# Nanobody mutations against a Vibrio UPF0033 domain-containing protein

Target sequence: MKPKIVDLRAQRCPMTLLLAKRHAVTLQCNQTMILYISDLSSKNDIEKFLSCKGFHVCTSEIDGDFSMQVTCLGQPT

Starting nanobody, numbered sequentially along the chain: QVQLQESGGGLVQAGGSLRLSCAASRSRGRIVAMNWYRQPPGMQRELVATIILGGGIEYADSVKGRFTISRDRARNTVYLQMNSLKPEDTGVYYCNAERAPRGSPDTDEYWGQGTQVTVSS

Predicted complex (target, then binder):
């Protein structure tokens, strides 16, 4: 299953976090998305939010930006 | 616009190896993913491998352990090393690129012309 790619590097706070939340709620069980983020503050906020919501989050640096790999683990609602 | 040019296809005996290449033209946006698809004779096109900038590499189950995708960012080229080839790997292999245009979270897709791979028994 190919990861969904969402490029948020052109966005500014608070839109960056809002769009990350919007895309995260569309993930199906075991589906992954890749978020590109340009600023450290937004990266930290998004990481904290998604981790608190039970997503698996792995972040790396790419050319001075951030690449955040977010996986929806199958959770009962 | 991204133009993709595949090469390296051909005829090979089962158990053999081929290396496919896909060179991408310069573009205004960033190419954030490169993918290989294949279309077996009389069948639907299927994803074979994907490599995502800052993300992972994914393979179809049928090729895991035999195929390796890699990317040369300096040459804007993606490769598919195909080892231990089987007759069922026969098909047209297509390069696919995903470009992240500036100012939009959505990506565009671009396709190559395809290269024929034939694996004889």

All structures and binding outcomes here are computed, not measured.

## Step 1: G54Y/S104T

True or false: G54Y/S104T binds less tightly than the starting design, our first incumbent.

Prediction: True, by a wide margin, so both mutations are dropped. In CDR2, the G54 backbone hydrogen-bonds to target S67, while S104 in CDR3 only grazes target D7. The variant cannot be placed reliably. Tyrosine may crowd the glycine site, but neither mutation is tested alone.

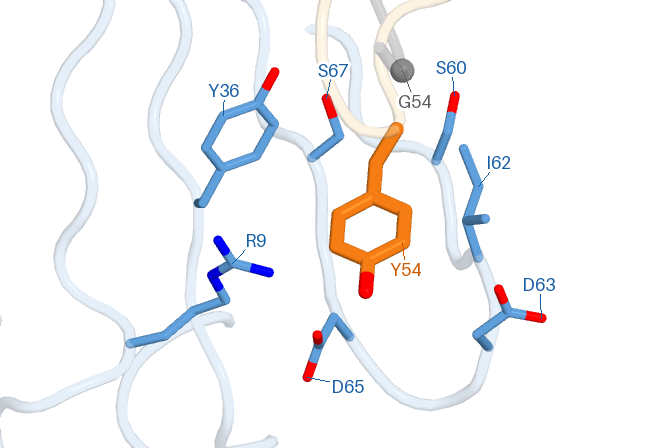
G54Y near target Y36, I62 and S67, with the old side chain gray, the new one orange and target residues blue. These views use one predicted model apiece and draw its polar contacts as dashes; a bond that most other predictions lack is treated as absent in the text.

## Step 2: T50Y

Would T50Y be worth keeping for binding?

Prediction: Yes, binding improves greatly, and this becomes the incumbent. Threonine at this CDR2 position touches target K2; tyrosine reaches both K2 and P3, and binder N35 also meets K2. The broad ring probably suits the lysine's hydrocarbon stem and the proline ring.

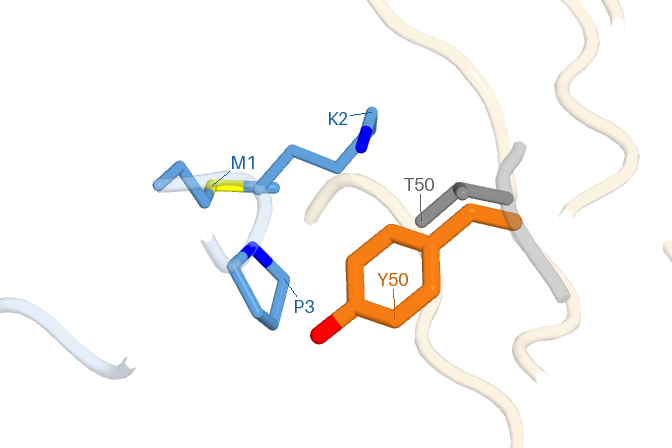
T50Y with target M1, K2 and P3.

## Step 3: V32S

Would V32S loosen the nanobody's grip?

Prediction: Yes, sharply, so valine stays. Both side chains at this CDR1 position touch target I5 and Y36, but small, polar serine probably covers those hydrophobic groups poorly. In CDR3, P105 also loses its backbone hydrogen bond to target D7, and T107 leaves target I5.

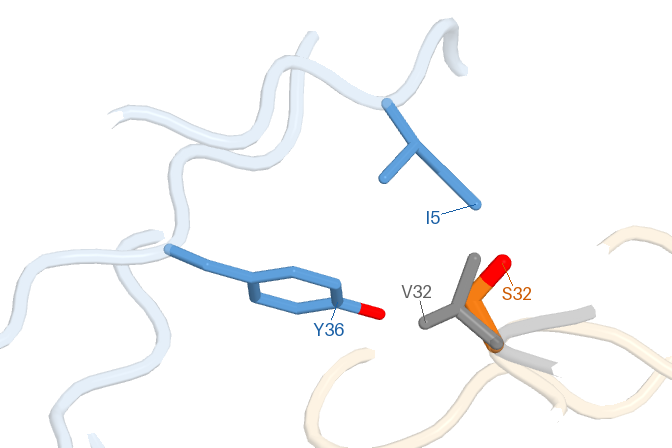
V32S with target I5 and Y36.

## Step 4: Y59R/E98P

True or false: Y59R/E98P binds less tightly than the incumbent.

Prediction: True, much less tightly, and the pair is discarded. Position 59 in CDR2 makes no lasting contact either way. In CDR3, proline removes E98's salt bridge to target K2. The nanobody shifts, gaining hydrogen bonds to target R9 and K2 but losing those to S67 and D7. The missing bridge is a plausible cause, though not an isolated one.

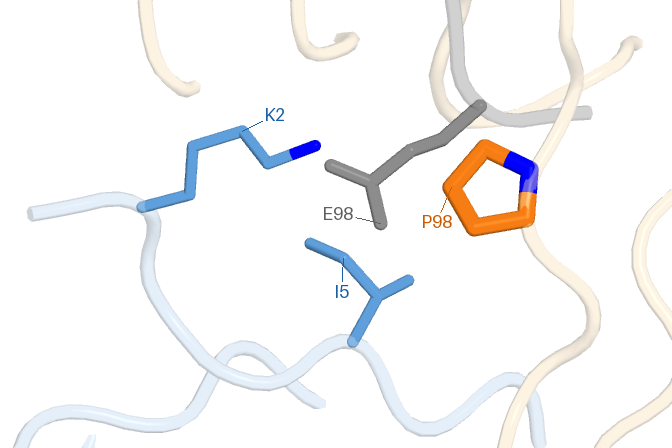
E98P with target K2 and I5.

## Step 5: E98D

Would adopting E98D help binding?

Prediction: Not especially; binding barely changes, and E98 stays. The shorter aspartate still forms the salt bridge to target K2, suggesting that charge matters more here than reach.

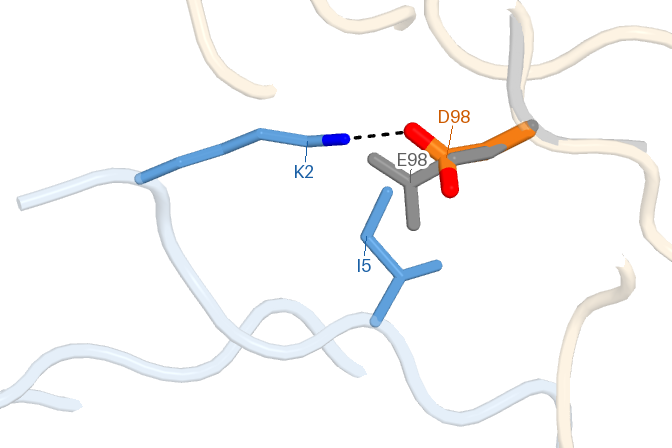
E98D with target K2 and I5.

## Step 6: I52L

Would the I52L variant lose its hold on the target?

Prediction: Yes, its hold weakens greatly, so isoleucine stays. I52 in CDR2 nestles against target P3, I5 and I34, whereas leucine yields no trustworthy binding arrangement. The two are equal in size and similarly hydrophobic, so the site probably depends on where the side chain branches.

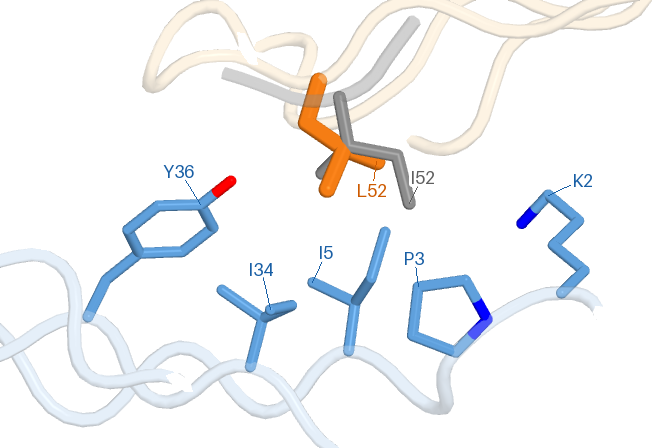
I52L with target P3, I5 and I34.

## Step 7: R30S/Y50T

True or false: R30S/Y50T binds less tightly than the incumbent.

Prediction: True, and the incumbent stands. In CDR1, serine trades R30's salt bridge with target D63 for a hydrogen bond to target R9. Threonine at 50 keeps target K2 but gives up P3. Step 2 suggests that this reversal contributes, while the serine's own effect is unknown.

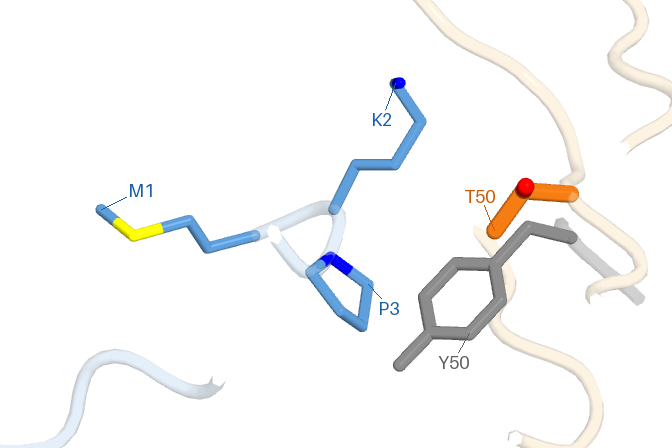
Y50T with target M1, K2 and P3.

## Step 8: P105L

Is P105L worth keeping for binding?

Prediction: Yes, binding improves, giving a new incumbent. Leucine preserves this CDR3 position's backbone hydrogen bond to target D7 and adds contact with target V6 and helix residue L19. It probably buries hydrophobic surface that proline's compact ring cannot reach.

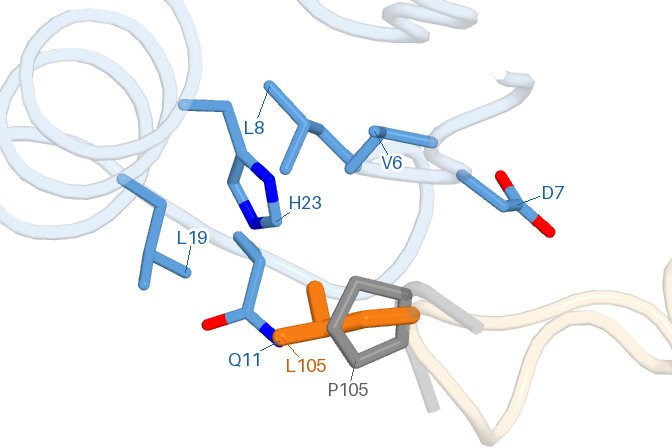
P105L with target V6, D7 and L19.

## Step 9: E58F

Would E58F slacken the grip?

Prediction: Yes, the grip loosens, and E58 stays. Neither side chain at this CDR2 position settles against the target. Elsewhere, binder I52 gains contact with target I34, R30 loses a salt bridge to target D65, and A100 leaves target D7. Any link to the mutation appears indirect.

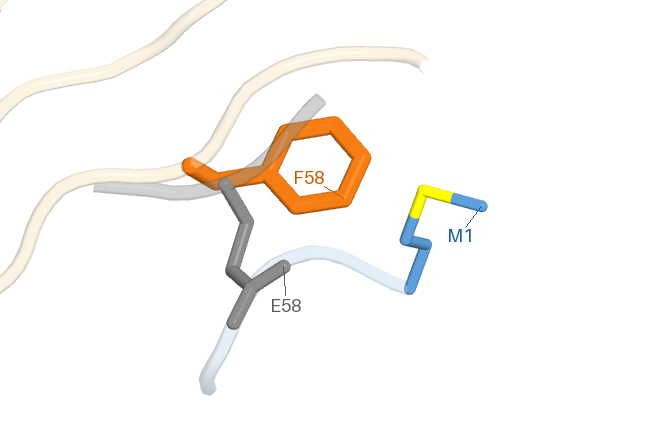
E58F with target M1.

## Step 10: G56E/E58F

True or false: G56E/E58F binds less tightly than the incumbent.

Prediction: True, far less tightly, so neither is kept. Both CDR2 positions lack stable target contacts in the incumbent, yet the variant has no dependable placement. E58F alone costs less, hinting that replacing the flexible G56 disturbs the loop.

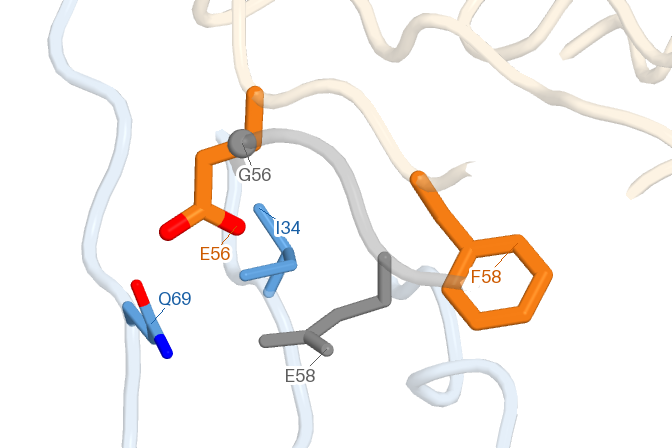
G56E/E58F with target I34 and Q69.

## Step 11: I52Y

Would binding benefit from I52Y?

Prediction: No, it declines steeply, and the mutation is dropped. Isoleucine rests against target P3 and I5; with tyrosine, the nanobody's position becomes uncertain. The ring may fit poorly in a site that does not even accept leucine.

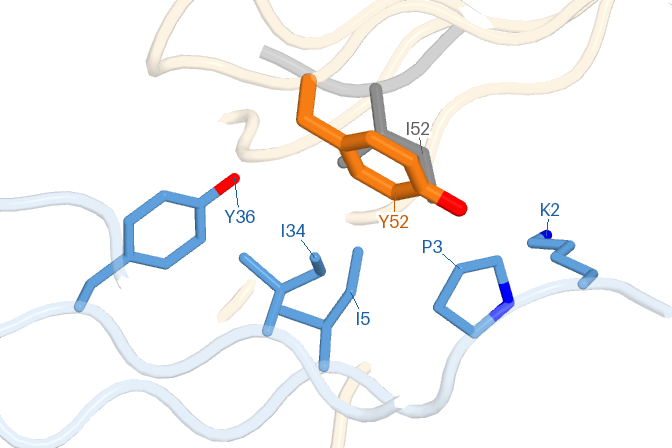
I52Y with target P3, I5 and I34.

## Step 12: R30Q/L105I

Would the R30Q/L105I variant lose grip?

Prediction: No, its grip tightens, and it becomes the incumbent. R30 forms salt bridges with target D63 and D65 but sits near the like-charged target R9. Neutral glutamine hydrogen-bonds to both R9 and D63, plausibly relieving repulsion.

Isoleucine at 105 keeps the backbone bond to target D7 and contact with L19, exchanging V6 for L8. Binder G54 gains a backbone hydrogen bond to target Q69. The credit cannot be divided between the mutations.

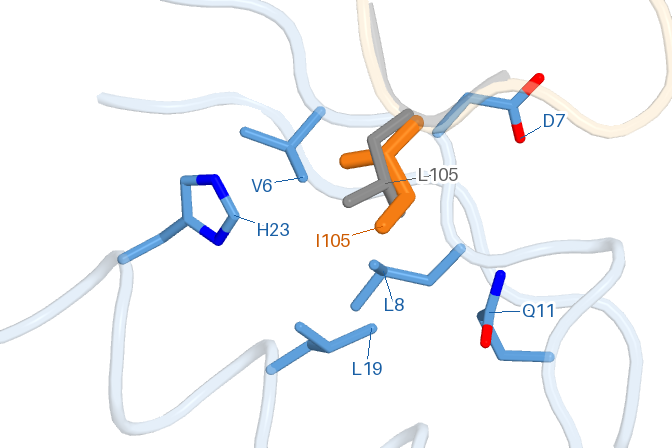
L105I with target D7, L8 and L19.

## Step 13: V32I

True or false: V32I binds less tightly than the incumbent.

Prediction: True, and the loss is large, so valine remains. Isoleucine touches the same target residues, I5 and Y36, while binder G54 loses its bond to target Q69. The contacts explain little, but alongside V32S the result suggests a site closely fitted to valine.

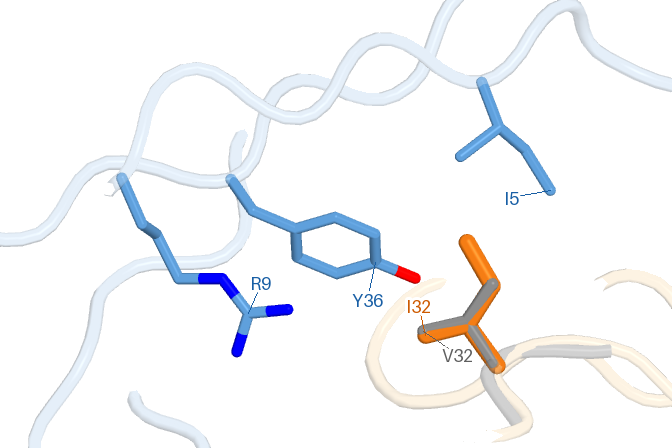
V32I with target I5, R9 and Y36.

## Step 14: E58F

On the present incumbent, is E58F worth adopting?

Prediction: Not especially; binding is roughly equal, and E58 stays. Position 58 again makes no lasting contact, so the cost in step 9 may depend on the surrounding sequence. The bond from binder G54 to target Q69 disappears, apparently harmlessly.

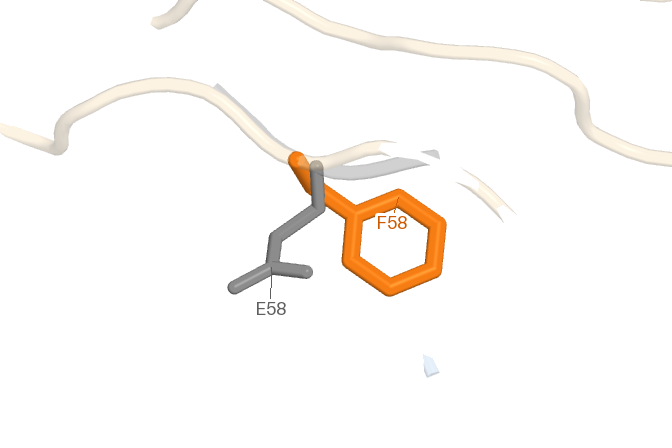
E58F, with no target residue close enough to draw.

## Step 15: D106E

Would D106E weaken the hold on the target?

Prediction: No, the hold stays about the same, as does the incumbent. Neither acid at this CDR3 position engages the target consistently. Binder G54 again loses target Q69, so that bond is unlikely to explain step 13.

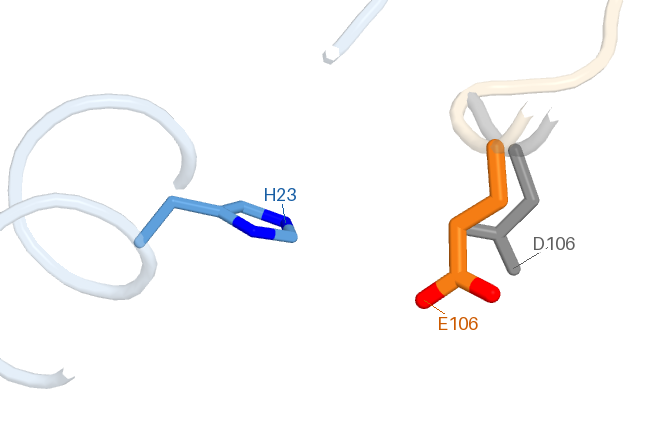
D106E with target H23.

## Step 16: I52Y

True or false: I52Y binds less tightly than the present incumbent.

Prediction: True, by a large margin, so I52 stays. Tyrosine keeps target P3, trades I5 for I34 and hydrogen-bonds to Q69. Binder Y37 and E109 engage target K2, but binder Q30, N35 and G54 lose contacts with target D63, K2 and S67, respectively. The new interactions apparently cannot replace the original fit.

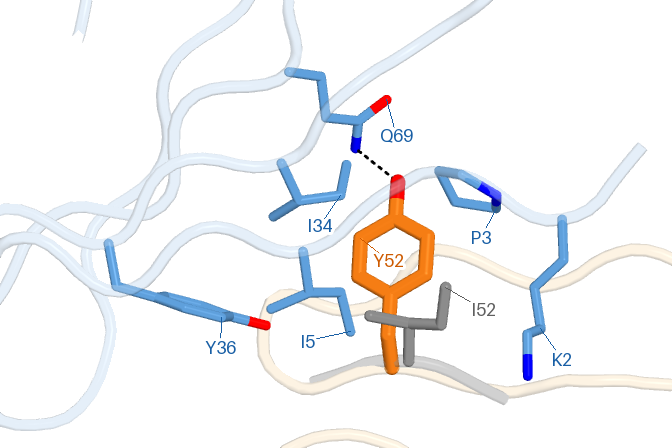
I52Y with target P3, I5, I34 and Q69.

## Step 17: L53F

Would L53F be worth carrying forward for binding?

Prediction: No, binding falls sharply, and leucine stays. L53 in CDR2 lies against target I62, and its backbone hydrogen-bonds to target Y36. With phenylalanine, no reliable complex emerges, perhaps because the rigid ring cannot fit while that bond is maintained.

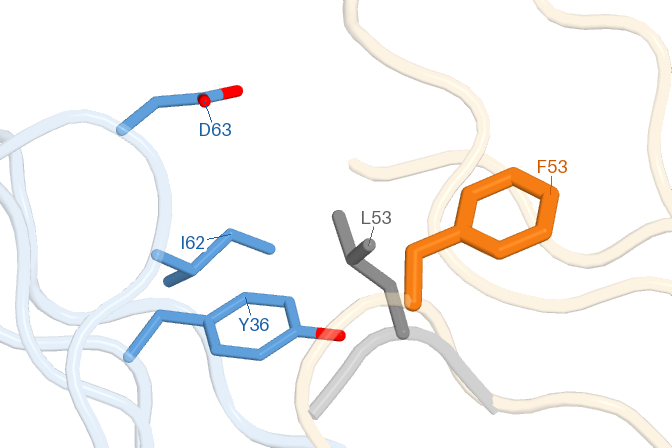
L53F with target Y36, I62 and D63.

## Step 18: I52Y/S104T

Would I52Y/S104T loosen the grip?

Prediction: Yes, greatly, so both are discarded. Y52 again leaves target I5 for I34 and Q69, while T104, like serine, only brushes target D7. Binder Y37 and N96 gain hydrogen bonds to target K2, but Q30 loses its bond to target D63. I52Y alone incurs a large loss, and S104T does not rescue it.

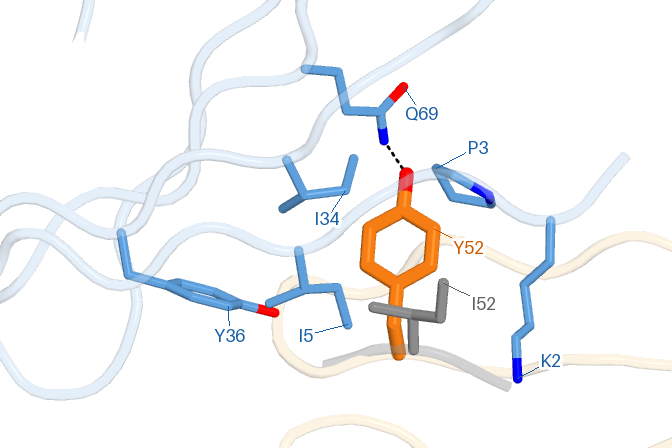
I52Y with target P3, I5, I34 and Q69.

## The final design

The best design, from step 12, carries R30Q/T50Y/P105I. It is predicted to bind far better than the start, with a confidently modelled interface.

Final sequence: QVQLQESGGGLVQAGGSLRLSCAASRSRGQIVAMNWYRQPPGMQRELVAYIILGGGIEYADSVKGRFTISRDRARNTVYLQMNSLKPEDTGVYYCNAERAPRGSIDTDEYWGQGTQVTVSS

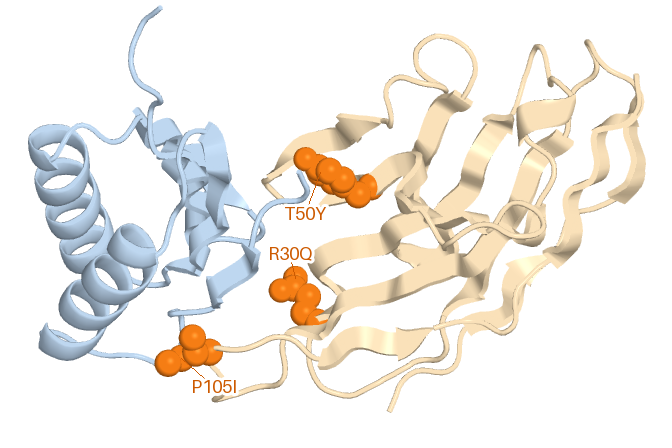
The final complex, with the target pale blue, the binder pale orange and side chains that differ from the start as orange spheres.

## What this target wants

The predictions favor closely fitted aliphatic side chains against the target's strands: binder V32 on target I5 and Y36, binder I52 on target P3 and I5, and binder L53 on target I62. Backbone hydrogen bonds from binder L53, G54 and I105 to target Y36, S67 and D7, respectively, accompany this packing.

Around target K2, they favor tyrosine at binder position 50 and either acid at 98. Position 105 suits leucine or isoleucine reaching target L19. Glutamine at 30 can link target R9 and D63, although its benefit appears only together with L105I. The binder's framework R73 also pairs with target D63.

The predictions discourage substitutions at binder positions 32, 52 and 53, even conservative ones. Replacing G54 or G56, or putting proline at 98, also looks risky, though those changes are tested only in pairs. The mutations tried at 58 and 106, which lack lasting target contacts, bring no predicted gain.